Minibinder variants against a 4-hydroxybenzoyl-CoA thioesterase family active site

A tyrosine at the end of a β-strand marks this site, offering a binder both backbone hydrogen bonds and an aromatic ring to lean on. The target is the active site of a 4-hydroxybenzoyl-CoA thioesterase family protein from Pseudomonadota, and the binder is a 78-residue miniprotein. Nothing here is measured experimentally; all structures and binding effects are computational predictions.

Target sequence: MDANATVVTPIRVRGYHLDGYGHVNNARYLEFLEEGRWDYFDRHPDLAEVVRRERLGFVVVNLNLDYRRPAVAGDDLEVVTSIAEIGTRRMRIRQRIRHAVSGRAVADADLTFLLMDFSTQRAVTIEGEVRDRLAALVVAS

Starting binder: DDDGLRKRVTVTVEGAESDVDDAEGFRIAKVTLVLDIIDPRSTDDTILRSRTASVTVRRRERMENFDAIAVALVNQVQ

Co-folded model of the target and the binder:
């Protein structure tokens, strides 16, 4: 079912997320993005199992994050995570943070990953069963 | 909001694919973070100010947590 290709992860902003100006600290947005990626695997256990069984891991090699609008304590945010593109050795993930009620953009991120073999600690070609499962989840824009 | 200053963080990891060890047998990666302050009125994303931090990560046996490294670098430059 196509509904699983995009994962929406709710985050409630708390006081401990804030900087001295009352806005979410810039570094916290990176943590919110990471939470969304963990939730993505939680929602795709078959993919997570293949990755674990084949002793593979995803390693970030590039992250671009644009901050659009500040957030404050009490805000309900959503981290929206999808796979944008699968190349031969690299995978691009799109993440968007938005206010849950209004839908207004808070932050936009694009990340590039290598697929790594943990036993050799080298990047590998994205192929076979792992590629098949990732390809089924791509949301082209 | 569109009237405020925009910010952009770019994180680049160099050497993640390297199979060359340093003299002590460590694999080396360099993580560089750039924080740009962008003029919100610019159609070309004019950069008003940039700050950069980097760290060399030495690993022997485990993958580094690059997300945690990126968080630390943002805190360093902001």

In the starting model, the binder's first strand pairs with target residues V61 to Y67, while its helix lies across target N26, A27, L30, E34, R37 and V59. Each mutant is built on the baseline, the best design so far, and compared with it. Mutations always refer to the binder.

1. V11K replaces a first-strand valine that rests against target L63 and makes backbone hydrogen bonds with target N62 and L63. As long as V11K is included, the binder is predicted to fall far short of the baseline, so valine stays. The lysine keeps those bonds and touches target V60 and L63, while binder R6 loses its salt bridge to target D66. The likely cost is a charge placed among nonpolar side chains.

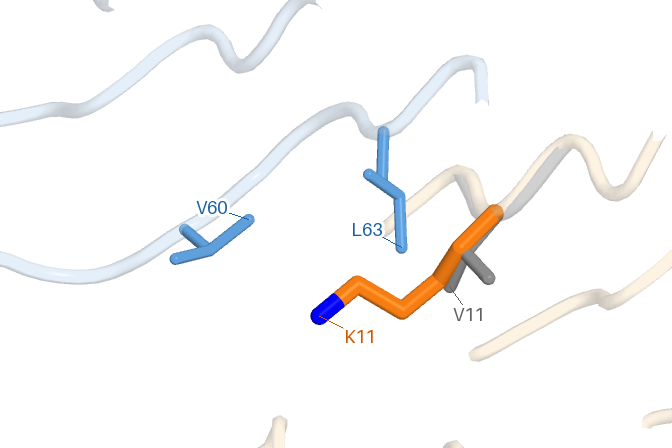
V11K beside target V60 and L63, with the old side chain in gray, the new one in orange and target residues in blue. These views use one predicted model apiece and draw its polar contacts as dashes; the text goes by what most predictions agree on, which may be fewer bonds.

2. E61Y changes a helix glutamate whose backbone hydrogen-bonds to target Q121. Introducing it leaves predicted affinity about the same, and the baseline stands. The tyrosine finds no lasting partner, and binder T10 loses its hydrogen bond to target N64. Neither bond appears to contribute much.

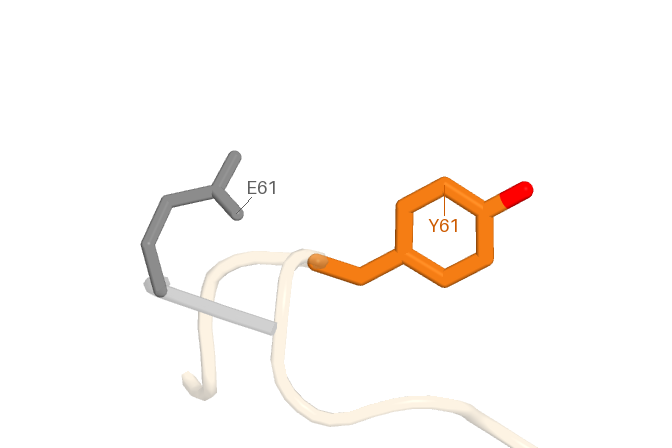
E61Y, with the old binder laid onto the new pose and no target residue near enough to draw.

3. M63Y swaps a helix methionine nestled among target V59, M116 and F118. Modelled binding after M63Y is on par with that of the baseline, and methionine is retained. The tyrosine only grazes target F118. The contacts do not explain why giving up this nonpolar packing costs so little.

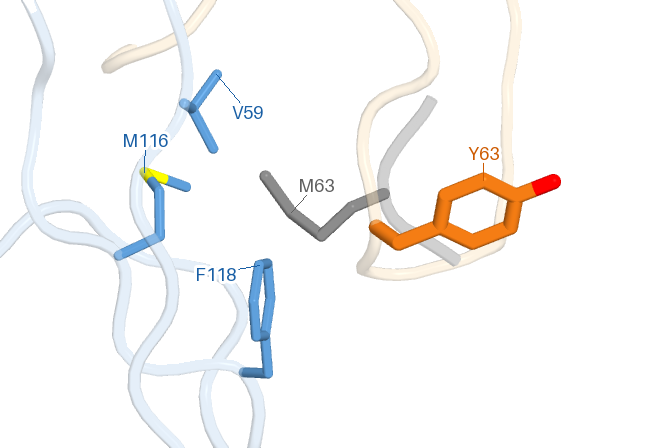
M63Y with target V59, M116 and F118.

4. T10W replaces the strand threonine that hydrogen-bonds to target N64. Engineered into the baseline, the mutation loosens predicted binding and is dropped. Tryptophan lies against target N62 and N64 without that bond, and the salt bridge from binder R6 to target D66 disappears. A small, β-branched residue may suit this paired strand better than a bulky ring.

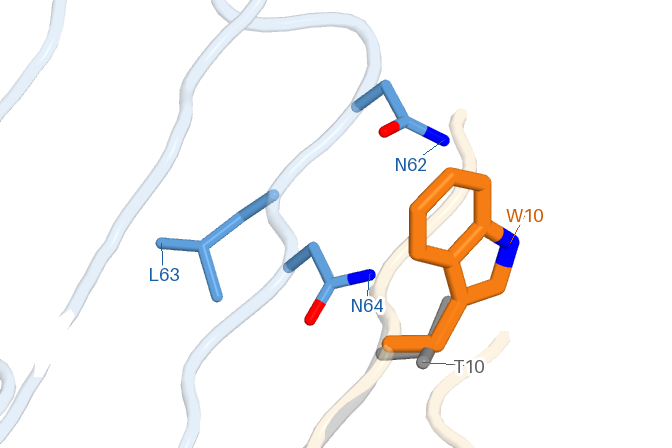
T10W with target N62, L63 and N64.

5. S42A alters a loop serine that has no persistent contact with the target. With S42A, the binder's computed hold is essentially unchanged, and the mutation is not kept. Alanine makes no lasting contact either, which probably accounts for the result. Elsewhere, binder D3 settles against target H23, near the like charge of target D19.

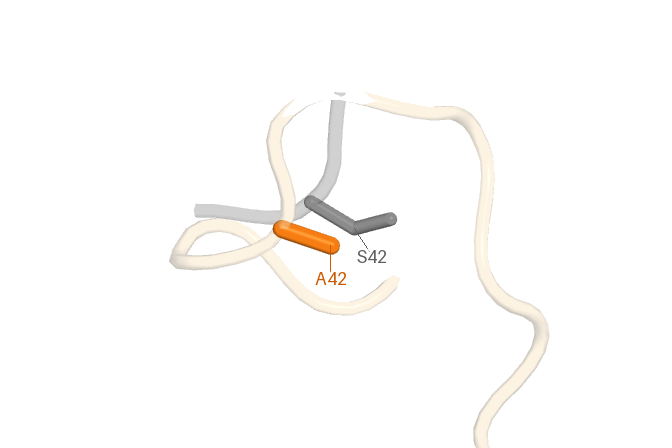
S42A, with no target residue close enough to show.

6. E61H and V74N together change the helix, where the E61 backbone bonds to target Q121 and V74 sits against target N26, A27 and L30. As long as both are included, the binder is expected to underperform the baseline, so neither is kept. H61 merely brushes Q121, and N74 touches A27 and L30 but no longer N26. Binder K7 and Q78 lose hydrogen bonds to target N26 and N25, respectively. A polar amide on a largely nonpolar patch is a plausible cause, though V74N is not tested alone.

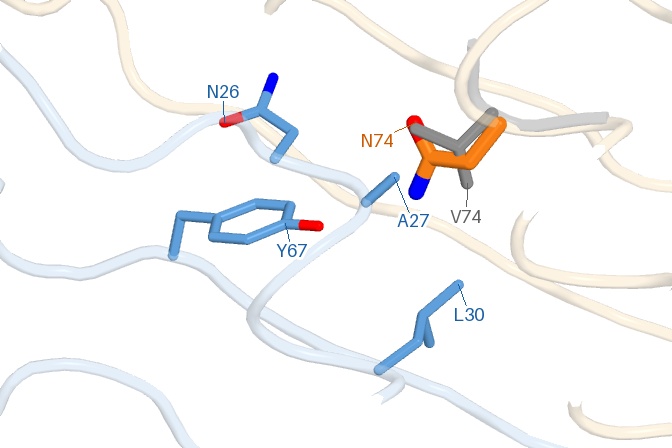
V74N with target N26, A27, L30 and Y67.

7. D3S replaces an aspartate in the N-terminal loop that has no stable target contact in the baseline. Introducing it increases predicted affinity, and this mutant becomes the baseline. The serine hydrogen-bonds to target D19 and H23 and rests against target Y21. A small, neutral hydroxyl can probably approach D19 where a carboxylate would be repelled. The gain comes even though binder T10 loses its bond to target N64.

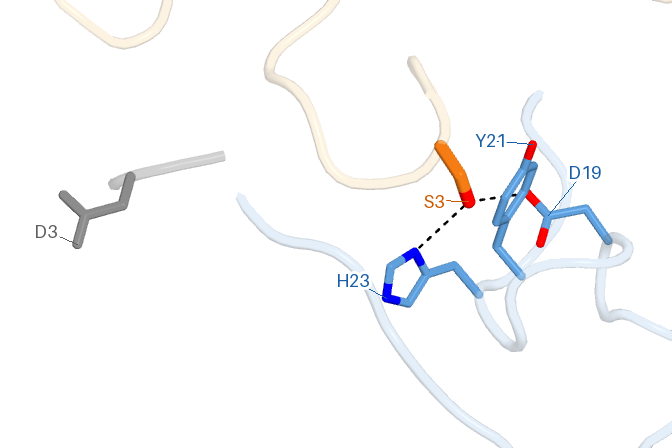
D3S with target D19, Y21 and H23, the old binder laid onto the new pose.

8. T10W is now made in the D3S background, where T10 only skims target N62, L63 and N64. Predicted binding after T10W is worse than that of the baseline, and threonine stays. The tryptophan leans on target N64. Since there is no T10 hydrogen bond to lose this time, bulk or strand preference seems the better explanation in both backgrounds.

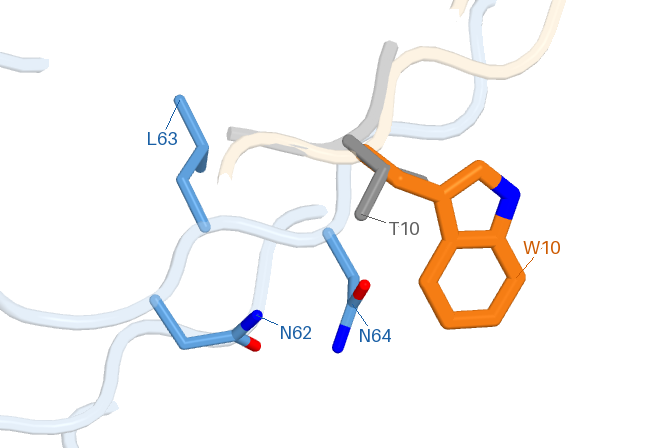
T10W beside target N62, L63 and N64.

9. K7I and E17N act on a strand and a loop. K7 touches target N26 and Y67 and pairs with the backbone of the latter, while E17 forms a salt bridge with target R90 and contacts target L114. Engineered into the baseline, the pair weakens modelled binding and is discarded. I7 keeps the Y67 contacts but not N26, N17 has no salt bridge, and binder S3 lets go of target D19, Y21 and H23. Any of these losses could contribute.

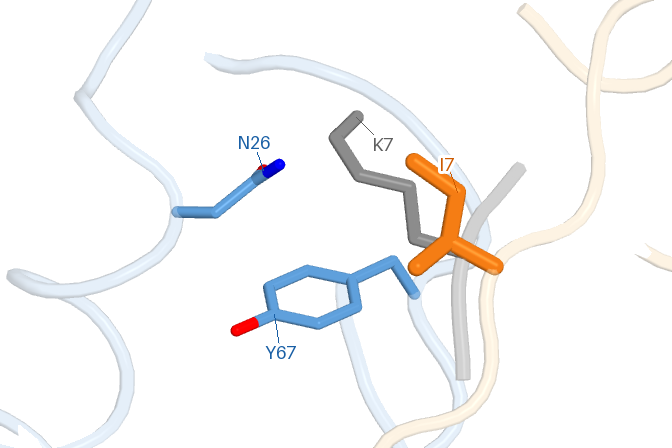
K7I with target N26 and Y67.

10. G4Q and V11T replace a loop glycine lightly touching target H23 and P70 and the strand valine lying against target L63. With both, the predicted hold on the target loosens, and the baseline stands. Q4 just reaches P70, while T11 keeps the backbone bonds but loses the side-chain packing with L63. Binder S3 also parts from target D19 and Y21. A need for a nonpolar residue at position 11 would fit both this mutant and V11K, but losing the flexible glycine may matter too.

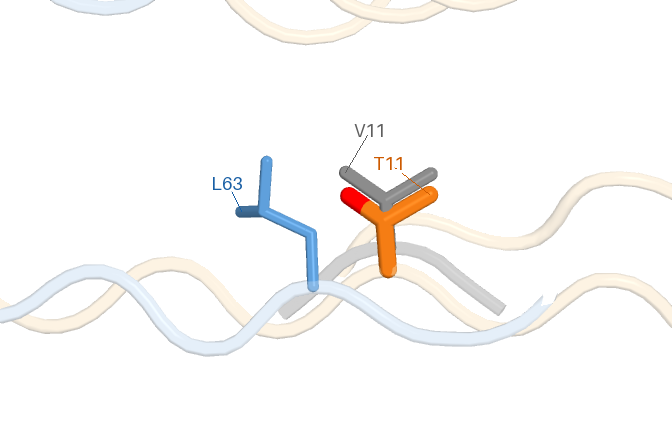
V11T with target L63.

11. D1K and D67N remove two aspartates. D1, at the N-terminus, rests on target Y21, and D67, in the helix, forms a salt bridge with target R37 while pressing against the like-charged target E34. As long as both mutations are included, the binder is predicted to track the baseline closely, and neither is adopted. K1 scarcely reaches Y21, and N67 hydrogen-bonds to target E34, R37 and the L30 backbone. Relief of repulsion may be offset by lost salt bridges, including that between binder E17 and target R90.

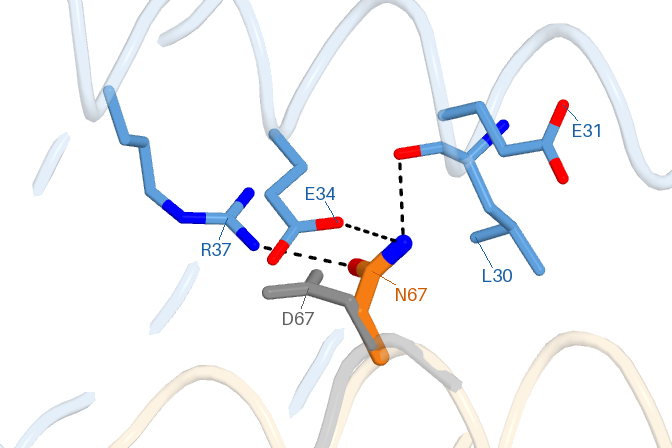
D67N with target L30, E31, E34 and R37.

12. V9E and F66I change a strand valine that pairs with target L65 and leans on target Y67, and a helix phenylalanine lying against target V60 and L63. Introducing them sharply decreases predicted affinity, and both are dropped. E9 keeps the valine's contacts and adds a hydrogen bond to Y67, whereas I66 reaches only V60. Binder S3 loses its contacts with the target loop. Partly burying a carboxylate and shrinking a nonpolar side chain could each be costly, and this mutant cannot separate them.

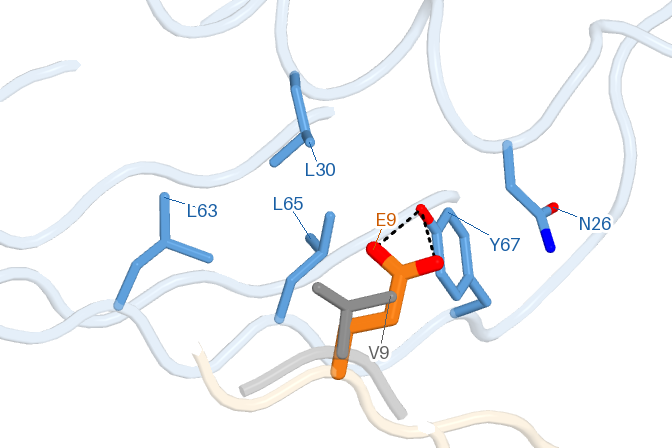
V9E with target N26, L30, L63, L65 and Y67.

13. T43P and R59L replace a loop threonine with no steady partner and a helix arginine that hydrogen-bonds to the backbone of target Q121. Computed binding afterwards is on par with that of the baseline, which is retained. Neither new residue engages the target. Binder E61 gains contact with target F118, while binder S3 slips off target Y21. The arginine's bond appears dispensable.

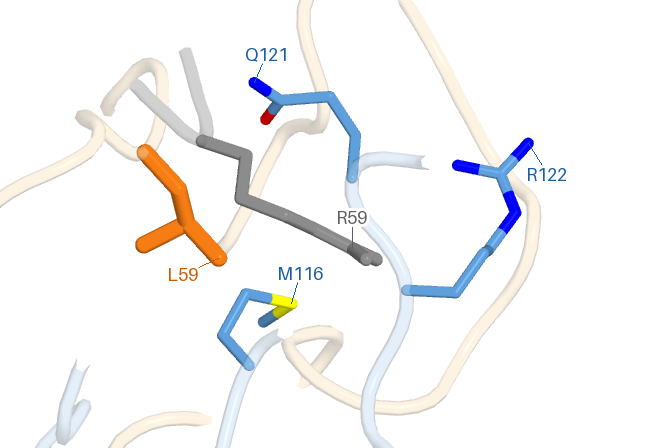
R59L with target M116, Q121 and R122.

14. D1K and R59Y revisit the aspartate resting on target Y21 and the arginine bonded to target Q121. Engineered into the baseline, they preserve predicted binding and are not carried forward. K1 still lies against Y21, and Y59 has no lasting target contact. Together with the earlier mutants at these positions, this suggests that neither depends on its original charge.

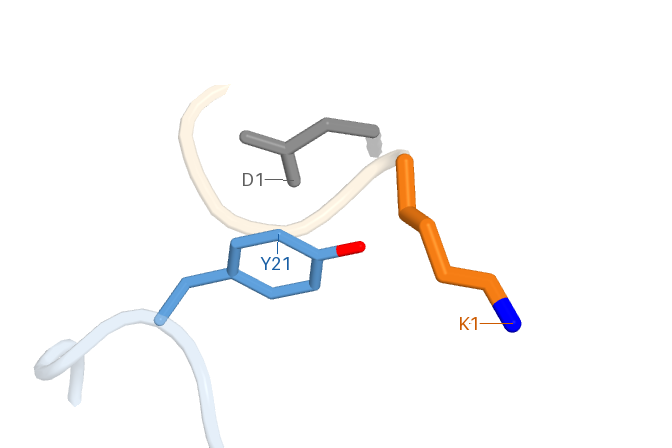
D1K with target Y21.

15. D1S and D67Y change the terminal aspartate on target Y21 and the helix aspartate beside target E34 and R37. With both, the modelled hold on the target tightens, and this mutant becomes the baseline. S1 keeps the Y21 contact. Binder Y67 fits against target L30, E34, R37 and V60 and hydrogen-bonds to the L30 backbone, while binder F66 shifts from target V60 and L63 to V59. The ring plausibly helps by filling space as well as removing a charge, which asparagine could not do, but its effect is not isolated from D1S.

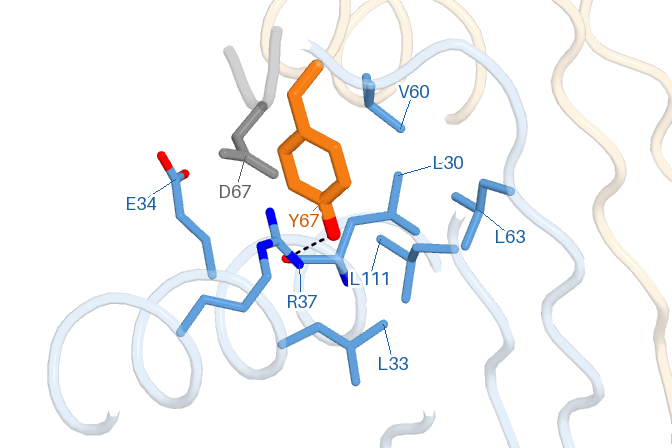
D67Y among target L30, L33, E34, R37, V60, L63 and L111.

16. D21R and R62V replace a loop aspartate that forms a salt bridge with target R122 and a helix arginine that grazes target Q121. As long as both are included, the binder is predicted to outbind the baseline, so both are carried forward. R21 has no stable partner, and V62 only brushes target V59 and V60, so their own contacts do not explain the gain. It may be indirect: binder E17 gains a salt bridge to target R89 and contact with target A123, and binder R59 bonds to the backbone of target Q121.

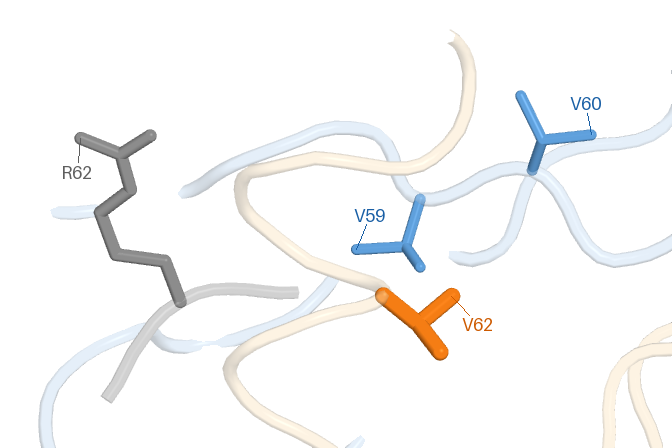
R62V with target V59 and V60, the old binder laid onto the new pose.

17. T10R and V74L enlarge the strand threonine that skims target N62, L63 and N64 and the helix valine seated on target N26, A27 and L30. Introducing them greatly decreases predicted affinity, and the baseline stands. R10 lies against N64, and L74 keeps A27 and L30 but loses N26. Binder S1 and S3 leave target Y21, and binder M63 leaves target F118. Either longer side chain may disturb the fit, since every mutant that gives up a small, β-branched residue at these positions fares worse.

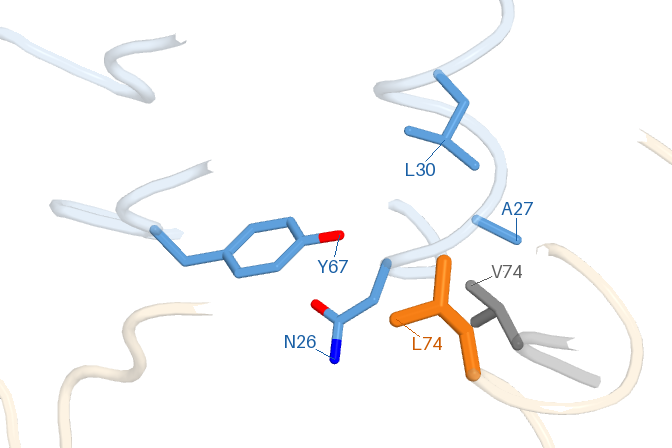
V74L with target N26, A27, L30 and Y67.

The best design overall is mutant 16, which carries D1S, D3S, D21R, R62V and D67Y. It is predicted to bind far better than the starting binder, and its interface is modelled with confidence.

Final binder: SDSGLRKRVTVTVEGAESDVRDAEGFRIAKVTLVLDIIDPRSTDDTILRSRTASVTVRRREVMENFYAIAVALVNQVQ

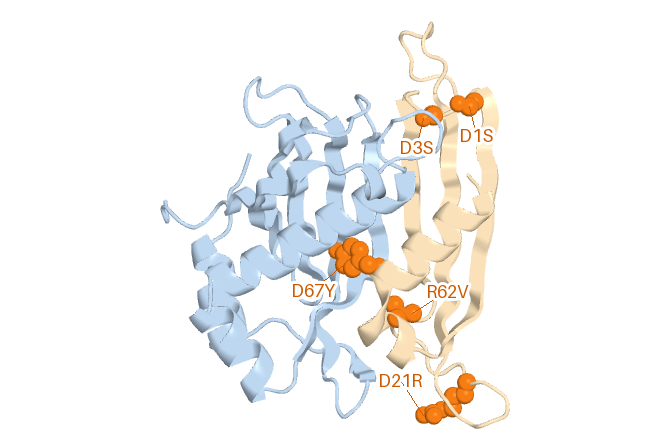
The whole final complex, with the target in pale blue, the binder in pale orange and side chains that differ from the start as orange spheres.

The predictions favor a binder whose strand pairs with target V61, L63, L65 and Y67 through binder V13, V11, V9 and K7. Valine is preferred at 11 and probably at 9, and a compact threonine at 10. On the binder helix, they favor F66 against target V60 and L63, tyrosine at 67 beside target E34 and R37, and valine at 74 over target A27 and L30, although these preferences rest on paired mutations. In the loops, they favor a small, neutral hydrogen-bonding residue at binder position 3, facing target D19 and H23, and possibly a glutamate at 17, facing target R89 and R90.

Binder positions 1, 42, 43, 59, 61 and 63 appear tolerant of change. The predictions argue against a charge at position 11 and bulk at 10 and, less certainly, against a charge at 9 and a polar or longer side chain at 74.